Engineer: The target is a sulfotransferase from Carya illinoinensis, possibly one domain of it: MSTLDPPFSDHLQEDELTPDQYGDFISSLPTAGFLSQYCGVWFPTRVMQGVLSLKKHFQAHETDILMMTPPKVGTTWLKAILFAIVNRKHHLDLQKHQLLTNNPHILVPYLDLHLYNKKEVPDLTSFPSPRLFSAHLP
The starting binder is an 82-residue minibinder: DILEDLAEAFRDFAEEFGLGLEPEPPDADSPAIKRRARDFFGDSNAIVVIVDPPDPDDDKDDRIYLFKASDGETRVFSFRLR

Predicted structure:
Amino acid sequence: MSTLDPPFSDHLQEDELTPDQYGDFISSLPTAGFLSQYCGVWFPTRVMQGVLSLKKHFQAHETDILMMTPPKVGTTWLKAILFAIVNRKHHLDLQKHQLLTNNPHILVPYLDLHLYNKKEVPDLTSFPSPRLFSAHLP
Amino acid sequence: DILEDLAEAFRDFAEEFGLGLEPEPPDADSPAIKRRARDFFGDSNAIVVIVDPPDPDDDKDDRIYLFKASDGETRVFSFRLR
């Protein structure tokens, strides 16, 4: 008797995967150059691990500030501007120290490329509000 | 209101550093932009800052959108970097 309802549809298998199991699923996606297609949208392949994990596990707070960009020049500068604007009410000397001693990618970290681009779900509980994050715009 | 305060801070920063800011009607690209944020983050109350460059290799004329993707009335503030 053939099964009328395939037990291993890609849709069901994807929803059951944990971050340490994404590798084969990502390899199965349509590709074009350095891009992978997921749900009709093209993402850089190297962020797919983080995209799958963050879409399932990330829970935004009301105070979060989320910067989204496609890959572009000047992103580092934009992150520094965002950090300065968000922290505009803090003492100026503290802001200058943080910007002088920290790469803006540390101050406004990527959810997709860095924090969630791991085999485990990251623990974000140590981030103070407002949390500043970034991600790549598909 | 945190969103309006942030939008005003963007304007003040751009004026101080000579960047051009052009407010746009909330209905211009708002539905598509909010849909992209919801597709990625779900139905979130967070503030979203979208950078939409006309040329990914040049940071001139980047358009920046600020909004909350939450239900109900939403505002979109837009800015352009010159």
What does the site look like?

Analyst: Mostly greasy. Target helices supply Val51, Leu54, Trp77, Ile81 and Ile85, a target strand supplies Ile65 to Thr69, and charged residues such as Lys55, Glu62, Asp64 and Arg88 are mixed in. The binder brings two helices and a strand, residues 47 to 51, whose backbone pairs with the target's around Asp64 to Met68. Every structure and binding outcome here is computed, not measured. A mutant replaces the parent sequence only if it is predicted to bind better.

Engineer: First, I2L, near the start of the binder's first helix. Ile2 has no lasting contact with the target. What is the predicted effect on binding?

Analyst: Neutral. Leu2 only brushes target Glu62 and Thr63. The two side chains are alike in size and greasiness, so little probably changes at a spot the interface hardly uses.

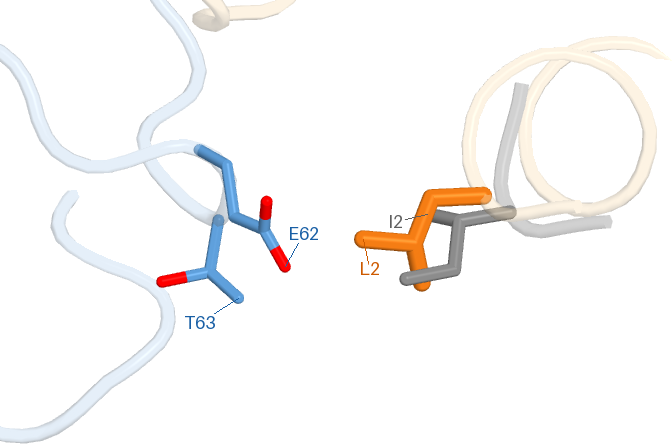
Close-up of I2L with target residues Glu62 and Thr63; the old side chain is gray, the new one orange and the target blue. Dashes in these pictures mark polar contacts in a single prediction; a bond that most other predictions lack is treated as absent in the text.

Engineer: Next, I47M, in the binder's second strand. Ile47 pairs backbone to backbone with target Asp64 and Leu66. How would you tag the mutant: better, worse or tie?

Analyst: Worse, by prediction. Met47 keeps both backbone bonds and its side chain gains Ile65, but binder residues Val51, Pro53 and Pro56 lose contacts with target Lys72 and Val73. Methionine's flexible chain may suit a strand less well than isoleucine.

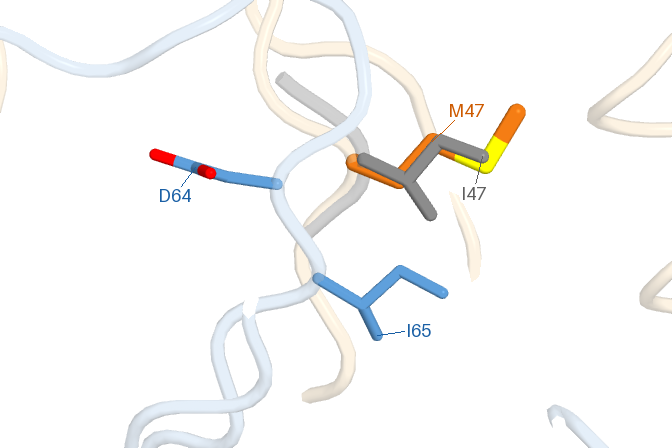
Close-up of I47M with target residues Asp64 and Ile65.

Engineer: Now V48L, one residue along. Val48 sits against target Met68. My supervisor wants this checked: is the mutant predicted to be a better binder than the parent sequence?

Analyst: No, they're predicted to be on par. Leu48 touches target Leu66 instead of Met68, and the binder's Phe40 loses Ala135. One greasy contact replaces another, which is probably why little changes.

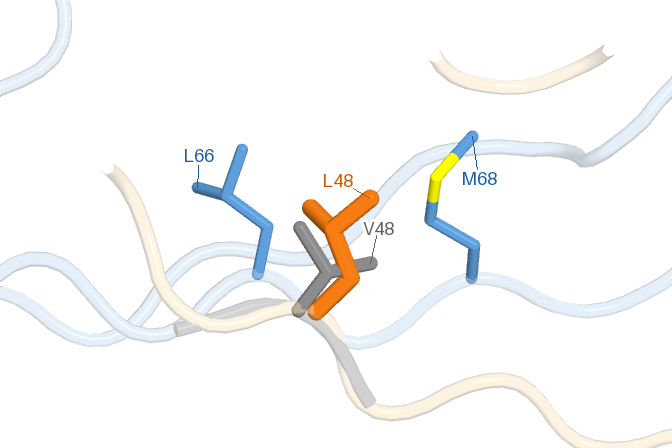
Close-up of V48L with target residues Leu66 and Met68.

Engineer: Three mutations together: R36Q, A46T and D59S. Arg36, on the second helix, lies against target Leu137. Ala46, in the loop before the second strand, touches Asp64 and Leu66. Asp59, in a later loop, is only faintly in contact with Lys72 and Val73. Does the set help, hurt or stay neutral?

Analyst: It hurts, the prediction says. Gln36 merely grazes Leu137 and Pro138, Thr46 keeps Asp64 but loses Leu66, and Ser59 has no lasting contact. The binder's Phe40 also loses Met68 and Ala135. D59S removes a negative charge near target Lys72, which may contribute, but the three mutations can't be separated.

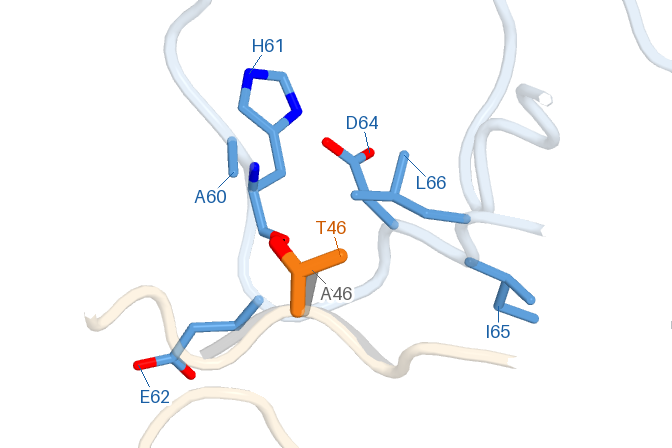
Close-up of A46T with target residues Ala60, His61, Glu62, Asp64, Ile65 and Leu66.

Engineer: Another trio: F10L, F13Y and N45P. On the first helix, Phe10 reaches target Leu82 and Ile85, and Phe13 reaches Ile81 and Ile85. Asn45, in the loop after the second helix, touches Glu62. What is the predicted effect?

Analyst: Positive, so this mutant becomes the parent sequence. Leu10 keeps Ile85 only, Tyr13 touches Ala84, Ile85 and Arg88, and Pro45 adds Ala60 to Glu62. Nearby, the binder's Phe17 gains Ala80. Proline's stiffness may steady the loop, though nothing here shows which mutation earns the gain.

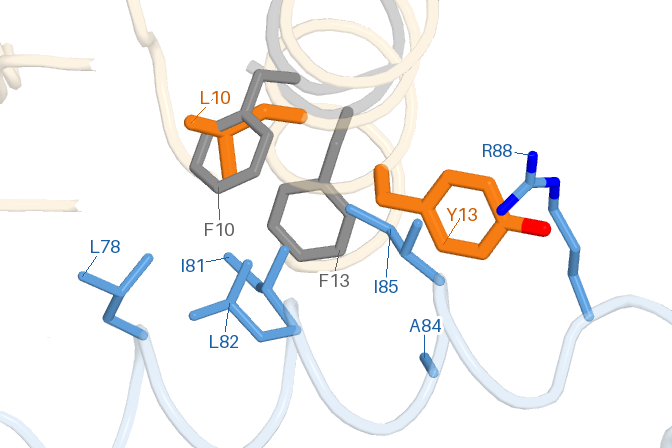
Close-up of F13Y and F10L with target residues Leu78, Ile81, Leu82, Ala84, Ile85 and Arg88.

Engineer: On the second helix: D39Y, F40D and F41H. Asp39 makes a backbone hydrogen bond to target Lys55. Phe40 covers Phe43, Val51, Leu54 and Met68, while Phe41 covers Leu54, Phe58, Leu66, Met68 and Leu111. Better, worse or tie?

Analyst: A tie, by prediction, so the parent sequence stays. Asp40 and His41 have no lasting contact with the target. Tyr39 now covers Met68 and Pro138, and the binder's Lys68 hydrogen-bonds to the backbone of Glu62, but Arg36 loses Leu137 and Pro138. So much greasy contact disappears that the contacts don't explain the tie.

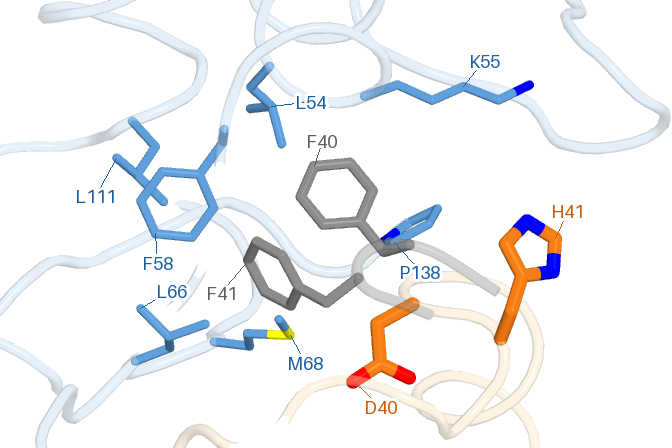
Close-up of F40D and F41H with target residues Leu54, Lys55, Phe58, Leu66, Met68, Leu111 and Pro138.

Engineer: Then F40M alone, where Phe40 still covers target Phe43, Val51, Leu54 and Met68. Is this mutant predicted to be a better binder than the parent sequence?

Analyst: Yes, it's the better binder in the predictions, and it becomes the parent sequence. Met40 keeps all four contacts and adds Asp112 and Pro138. Binder residues Asp39, Phe41 and Pro45 gain Val41, Ala135 and His61 respectively. A flexible greasy chain may settle among these residues more easily than a rigid ring.

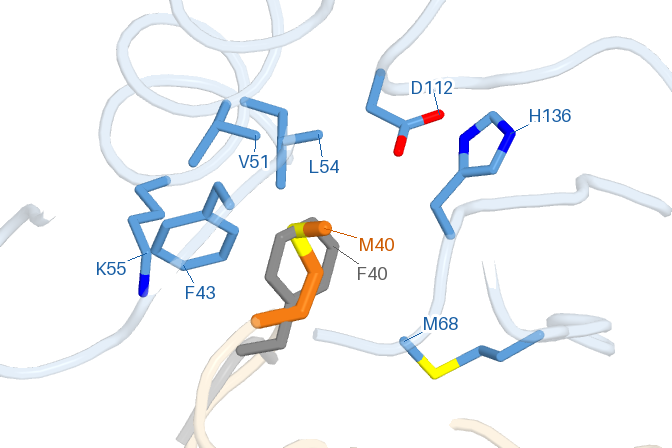
Close-up of F40M with target residues Phe43, Val51, Leu54, Lys55, Met68, Asp112 and His136.

Engineer: I50V, back in the second strand. Ile50 touches target Leu137. Helps, hurts or neutral?

Analyst: Neutral, as predicted. Val50 keeps Leu137, and Met40 gains a backbone hydrogen bond to Lys55. Valine is slightly smaller but just as greasy in character, which is likely enough here.

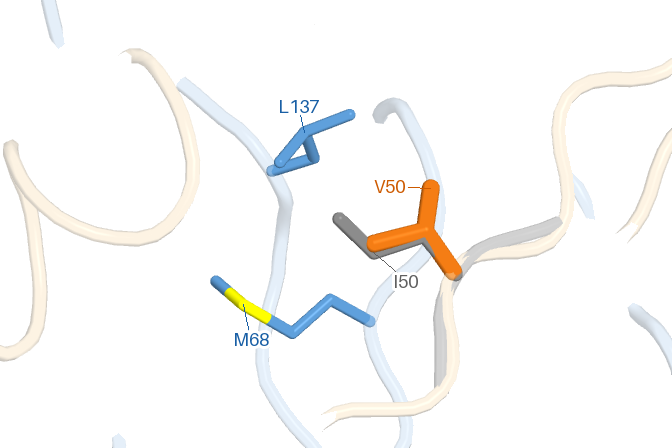
Close-up of I50V with target residues Met68 and Leu137.

Engineer: L6W, A14S and A37R together. Leu6, on the first helix, rests against target Ile65 and Ile85. Ala14, on the same helix, lightly meets Ile81, and Ala37, on the second, lightly meets Met68 and Leu137. What is the predicted effect?

Analyst: Negative, and by a large margin. Trp6 keeps both contacts and adds Val86, while Ser14 and Arg37 have none that last. The binder's Arg36 loses Leu137 and Pro138, and Asp39 loses Val41. A bulky charge at 37, close to greasy Met68 and Leu137, is a plausible problem, but no single mutation can be blamed.

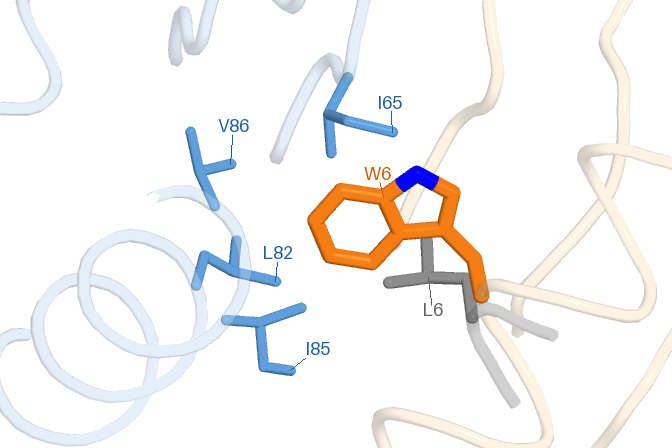
Close-up of L6W with target residues Ile65, Leu82, Ile85 and Val86.

Engineer: I2L again, now on the new parent sequence. Ile2 still has no lasting contact. How do you tag it?

Analyst: A tie again, by prediction. Leu2 meets Glu62 and Thr63 only faintly, and the binder's Pro45 loses His61. The same reasoning probably holds: similar side chains at a position that matters little.

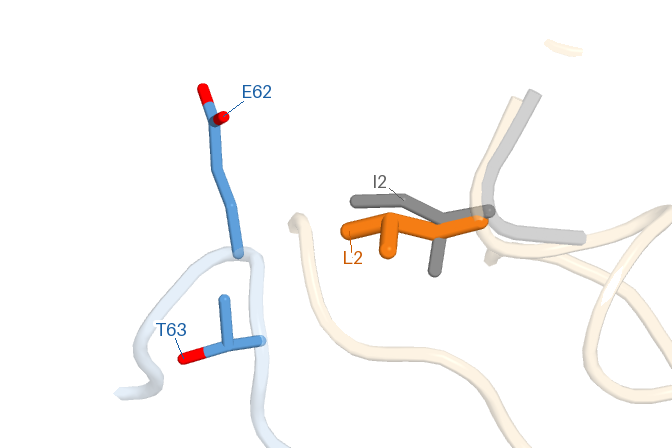
Close-up of I2L with target residues Glu62 and Thr63.

Engineer: Y13E, on the first helix. Tyr13 touches target Ala84, Ile85 and Arg88. Is it predicted to beat the parent sequence?

Analyst: No, they're expected to be on par. Glu13 keeps Ala84 and Ile85, adds Ile81 and forms a salt bridge with Arg88. That attraction between opposite charges probably makes up for the lost aromatic ring.

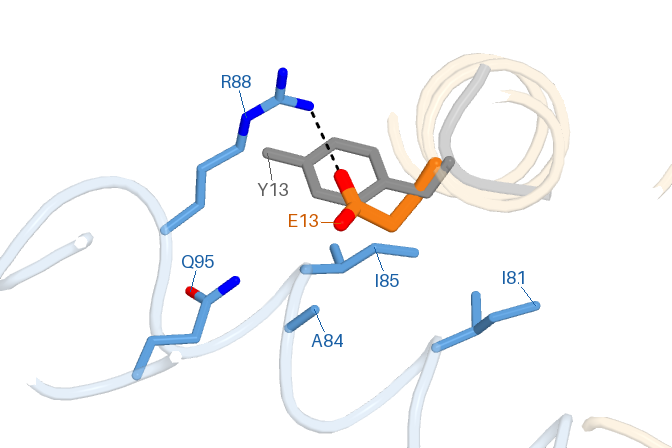
Close-up of Y13E with target residues Ile81, Ala84, Ile85, Arg88 and Gln95.

Engineer: M40Q, I47Y and V51Y. Met40 covers target Phe43, Val51, Leu54, Met68, Asp112 and Pro138. Ile47 pairs with the backbone of Asp64 and Leu66. Val51 pairs with that of Met68 and touches Thr69 and Leu78. How does the set rate?

Analyst: Neutral, by prediction. Gln40 keeps Met68 and Pro138, and hydrogen-bonds to Asp112 and, through its backbone, to Lys55. Both tyrosines keep the strand pairing; Tyr47 adds Thr63 and Ile65, and Tyr51 trades Leu78 for Val73 and Trp77. The binder's Leu6 loses Ile65 and Ile85. The new polar and aromatic contacts may offset the losses, but the shares are unknown.

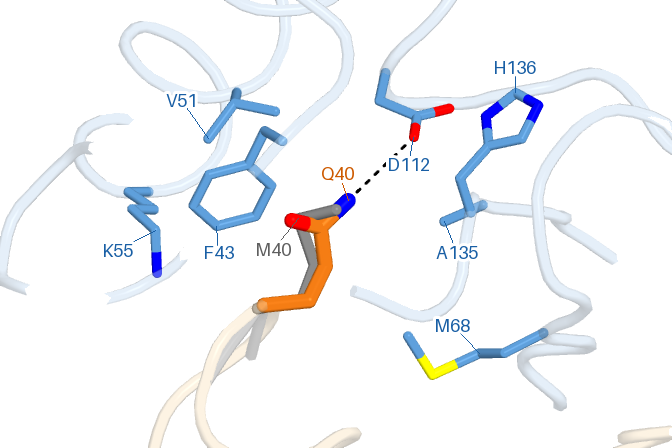
Close-up of M40Q with target residues Phe43, Val51, Lys55, Met68, Asp112, Ala135 and His136.

Engineer: D5E, A46Y and P53L. Asp5, on the first helix, has no lasting contact. Ala46 touches target Asp64 and Leu66, and Pro53, in the loop after the second strand, touches Pro70 and Val73. The predicted effect?

Analyst: Negative. Glu5 still has no lasting contact, Tyr46 keeps its two and adds Ala60, and Leu53 only skims Pro70, Val73 and Gly74. The binder's Met40 loses Met68 and Asp112. Tyrosine's bulk at 46 may disturb the fit, but this set doesn't isolate it.

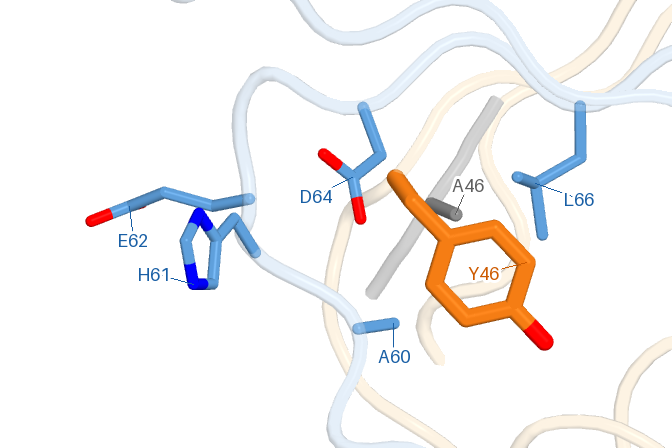
Close-up of A46Y with target residues Ala60, His61, Glu62, Asp64 and Leu66.

Engineer: L6W, I33S and F41K. Leu6 rests on target Ile65 and Ile85. Ile33, on the second helix, lightly meets Leu137. Phe41 covers Leu54, Phe58, Leu66, Met68, Leu111 and Ala135. Better, worse or tie?

Analyst: Worse, by prediction. Trp6 again adds Val86, but Ser33 and Lys41 have no lasting contact, and the binder's Asp39 loses Val41 and Lys55. A charged lysine probably suits that greasy patch poorly, though the other two mutations may share the blame.

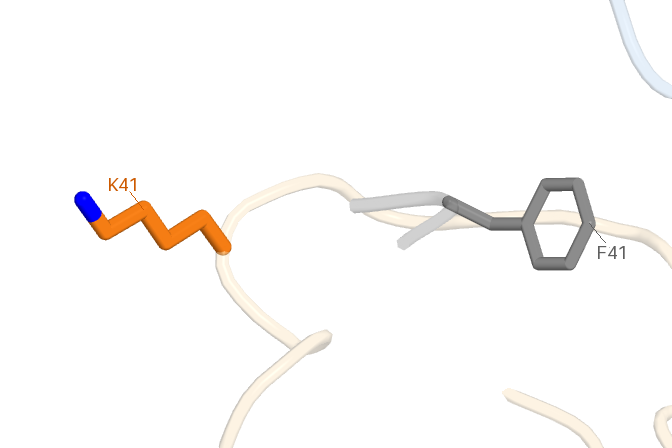
Close-up of F41K, with the old binder laid onto the new pose; no target residue is close enough to be drawn.

Engineer: P53L by itself. Pro53 touches target Pro70 and Val73. Is the mutant a better binder than the parent sequence, as far as the predictions go?

Analyst: No, they're predicted to be on par. Leu53 keeps Val73 and loses Pro70, while Met40 loses Asp112 but gains a backbone hydrogen bond to Lys55. Both side chains are greasy, which may be all this position asks. P53L alone therefore doesn't account for the poorer result alongside D5E and A46Y.

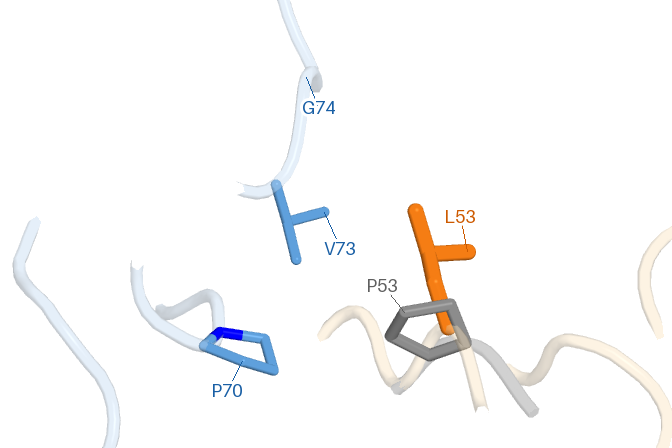
Close-up of P53L with target residues Pro70, Val73 and Gly74.

Engineer: R11E, Y13F and M40L. Arg11, on the first helix, has no lasting contact. Tyr13 touches target Ala84, Ile85 and Arg88, and Met40 covers Phe43, Val51, Leu54, Met68, Asp112 and Pro138. Helps, hurts or neutral?

Analyst: Neutral, by prediction. Glu11 still has no lasting contact, and Phe13 keeps all three of tyrosine's. Leu40 keeps Val51, Leu54 and Met68 but loses the rest. Leucine is still greasy, which may preserve enough of the fit, though the mutations are not separated.

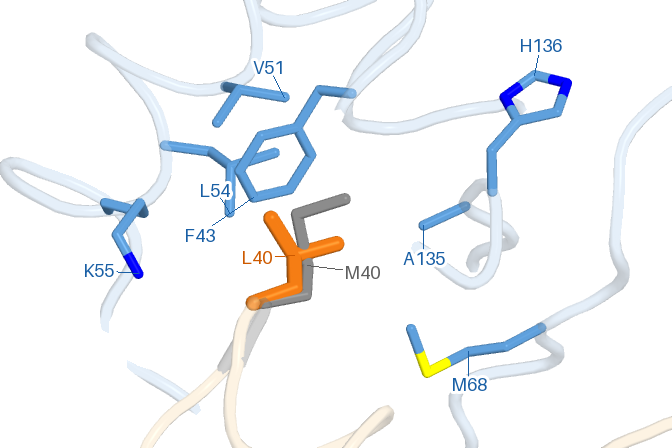
Close-up of M40L with target residues Phe43, Val51, Leu54, Lys55, Met68, Ala135 and His136.

Engineer: A14E, S44G and D52L. All three old residues touch the target only lightly: Ala14 at Ile81, Ser44, in the loop after the second helix, at Ala60, and Asp52, at the end of the second strand, at Pro70. What is the predicted effect?

Analyst: Neutral. Glu14 and Gly44 have no lasting contact, while Leu52 sits firmly against Pro70. Elsewhere the binder's Leu6 loses Ile85 and Tyr13 swaps Arg88 for Ile81. Leucine's greasy contact with Pro70 may be offset by those losses.

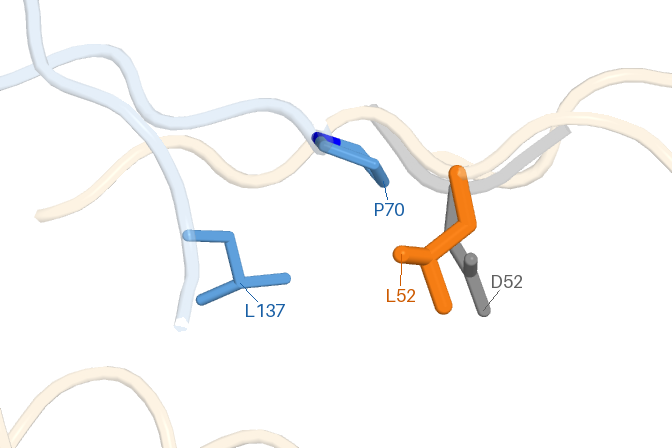
Close-up of D52L with target residues Pro70 and Leu137.

Engineer: Which design is best overall?

Analyst: The one carrying F10L, F13Y, N45P and F40M. It is predicted to bind far better than the starting design, with a confidently modelled interface, though whether it really binds is unknown. Its sequence: DILEDLAEALRDYAEEFGLGLEPEPPDADSPAIKRRARDMFGDSPAIVVIVDPPDPDDDKDDRIYLFKASDGETRVFSFRLR

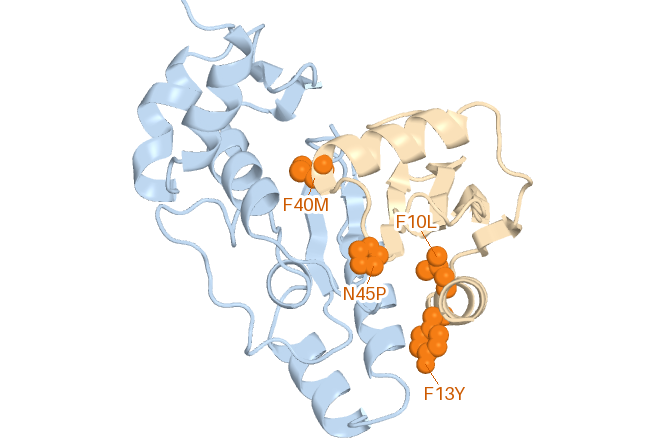
The whole final complex, target pale blue and binder pale orange, with the side chains that differ from the start as orange spheres.

Engineer: So what does this target want from a binder?

Analyst: The predictions favor a greasy helix face, a paired strand and a snug loop between them. On the first helix, Leu6, Leu10 and Phe17 meet the target's greasy helix around Ala80 to Ile85. Position 13 is tolerant: tyrosine and glutamate tie, and phenylalanine ties in company.

On the second helix, position 40 wants a flexible, mostly greasy chain. Methionine beats phenylalanine there, while leucine and glutamine tie only within sets. Phe41 has the broadest greasy contact, yet its importance is unsettled: lysine appears in a worse set, histidine in a tied one. Keeping Arg36 near Leu137 and Pro138 looks sensible, but is untested alone.

In the strand, keep the backbone pairing at 47, 49 and 51, with isoleucine rather than methionine at 47. Positions 48 and 50 accept similar greasy side chains. In the loops, proline at 45 belongs to a winning set, alanine at 46 looks safer than threonine or tyrosine, which appear only in worse sets, and 53 accepts proline or leucine.

Be wary of tryptophan at 6, present in two worse sets, and of arginine at 37, present in the one that falls furthest. Neither is tested alone, so these are cautions rather than rules.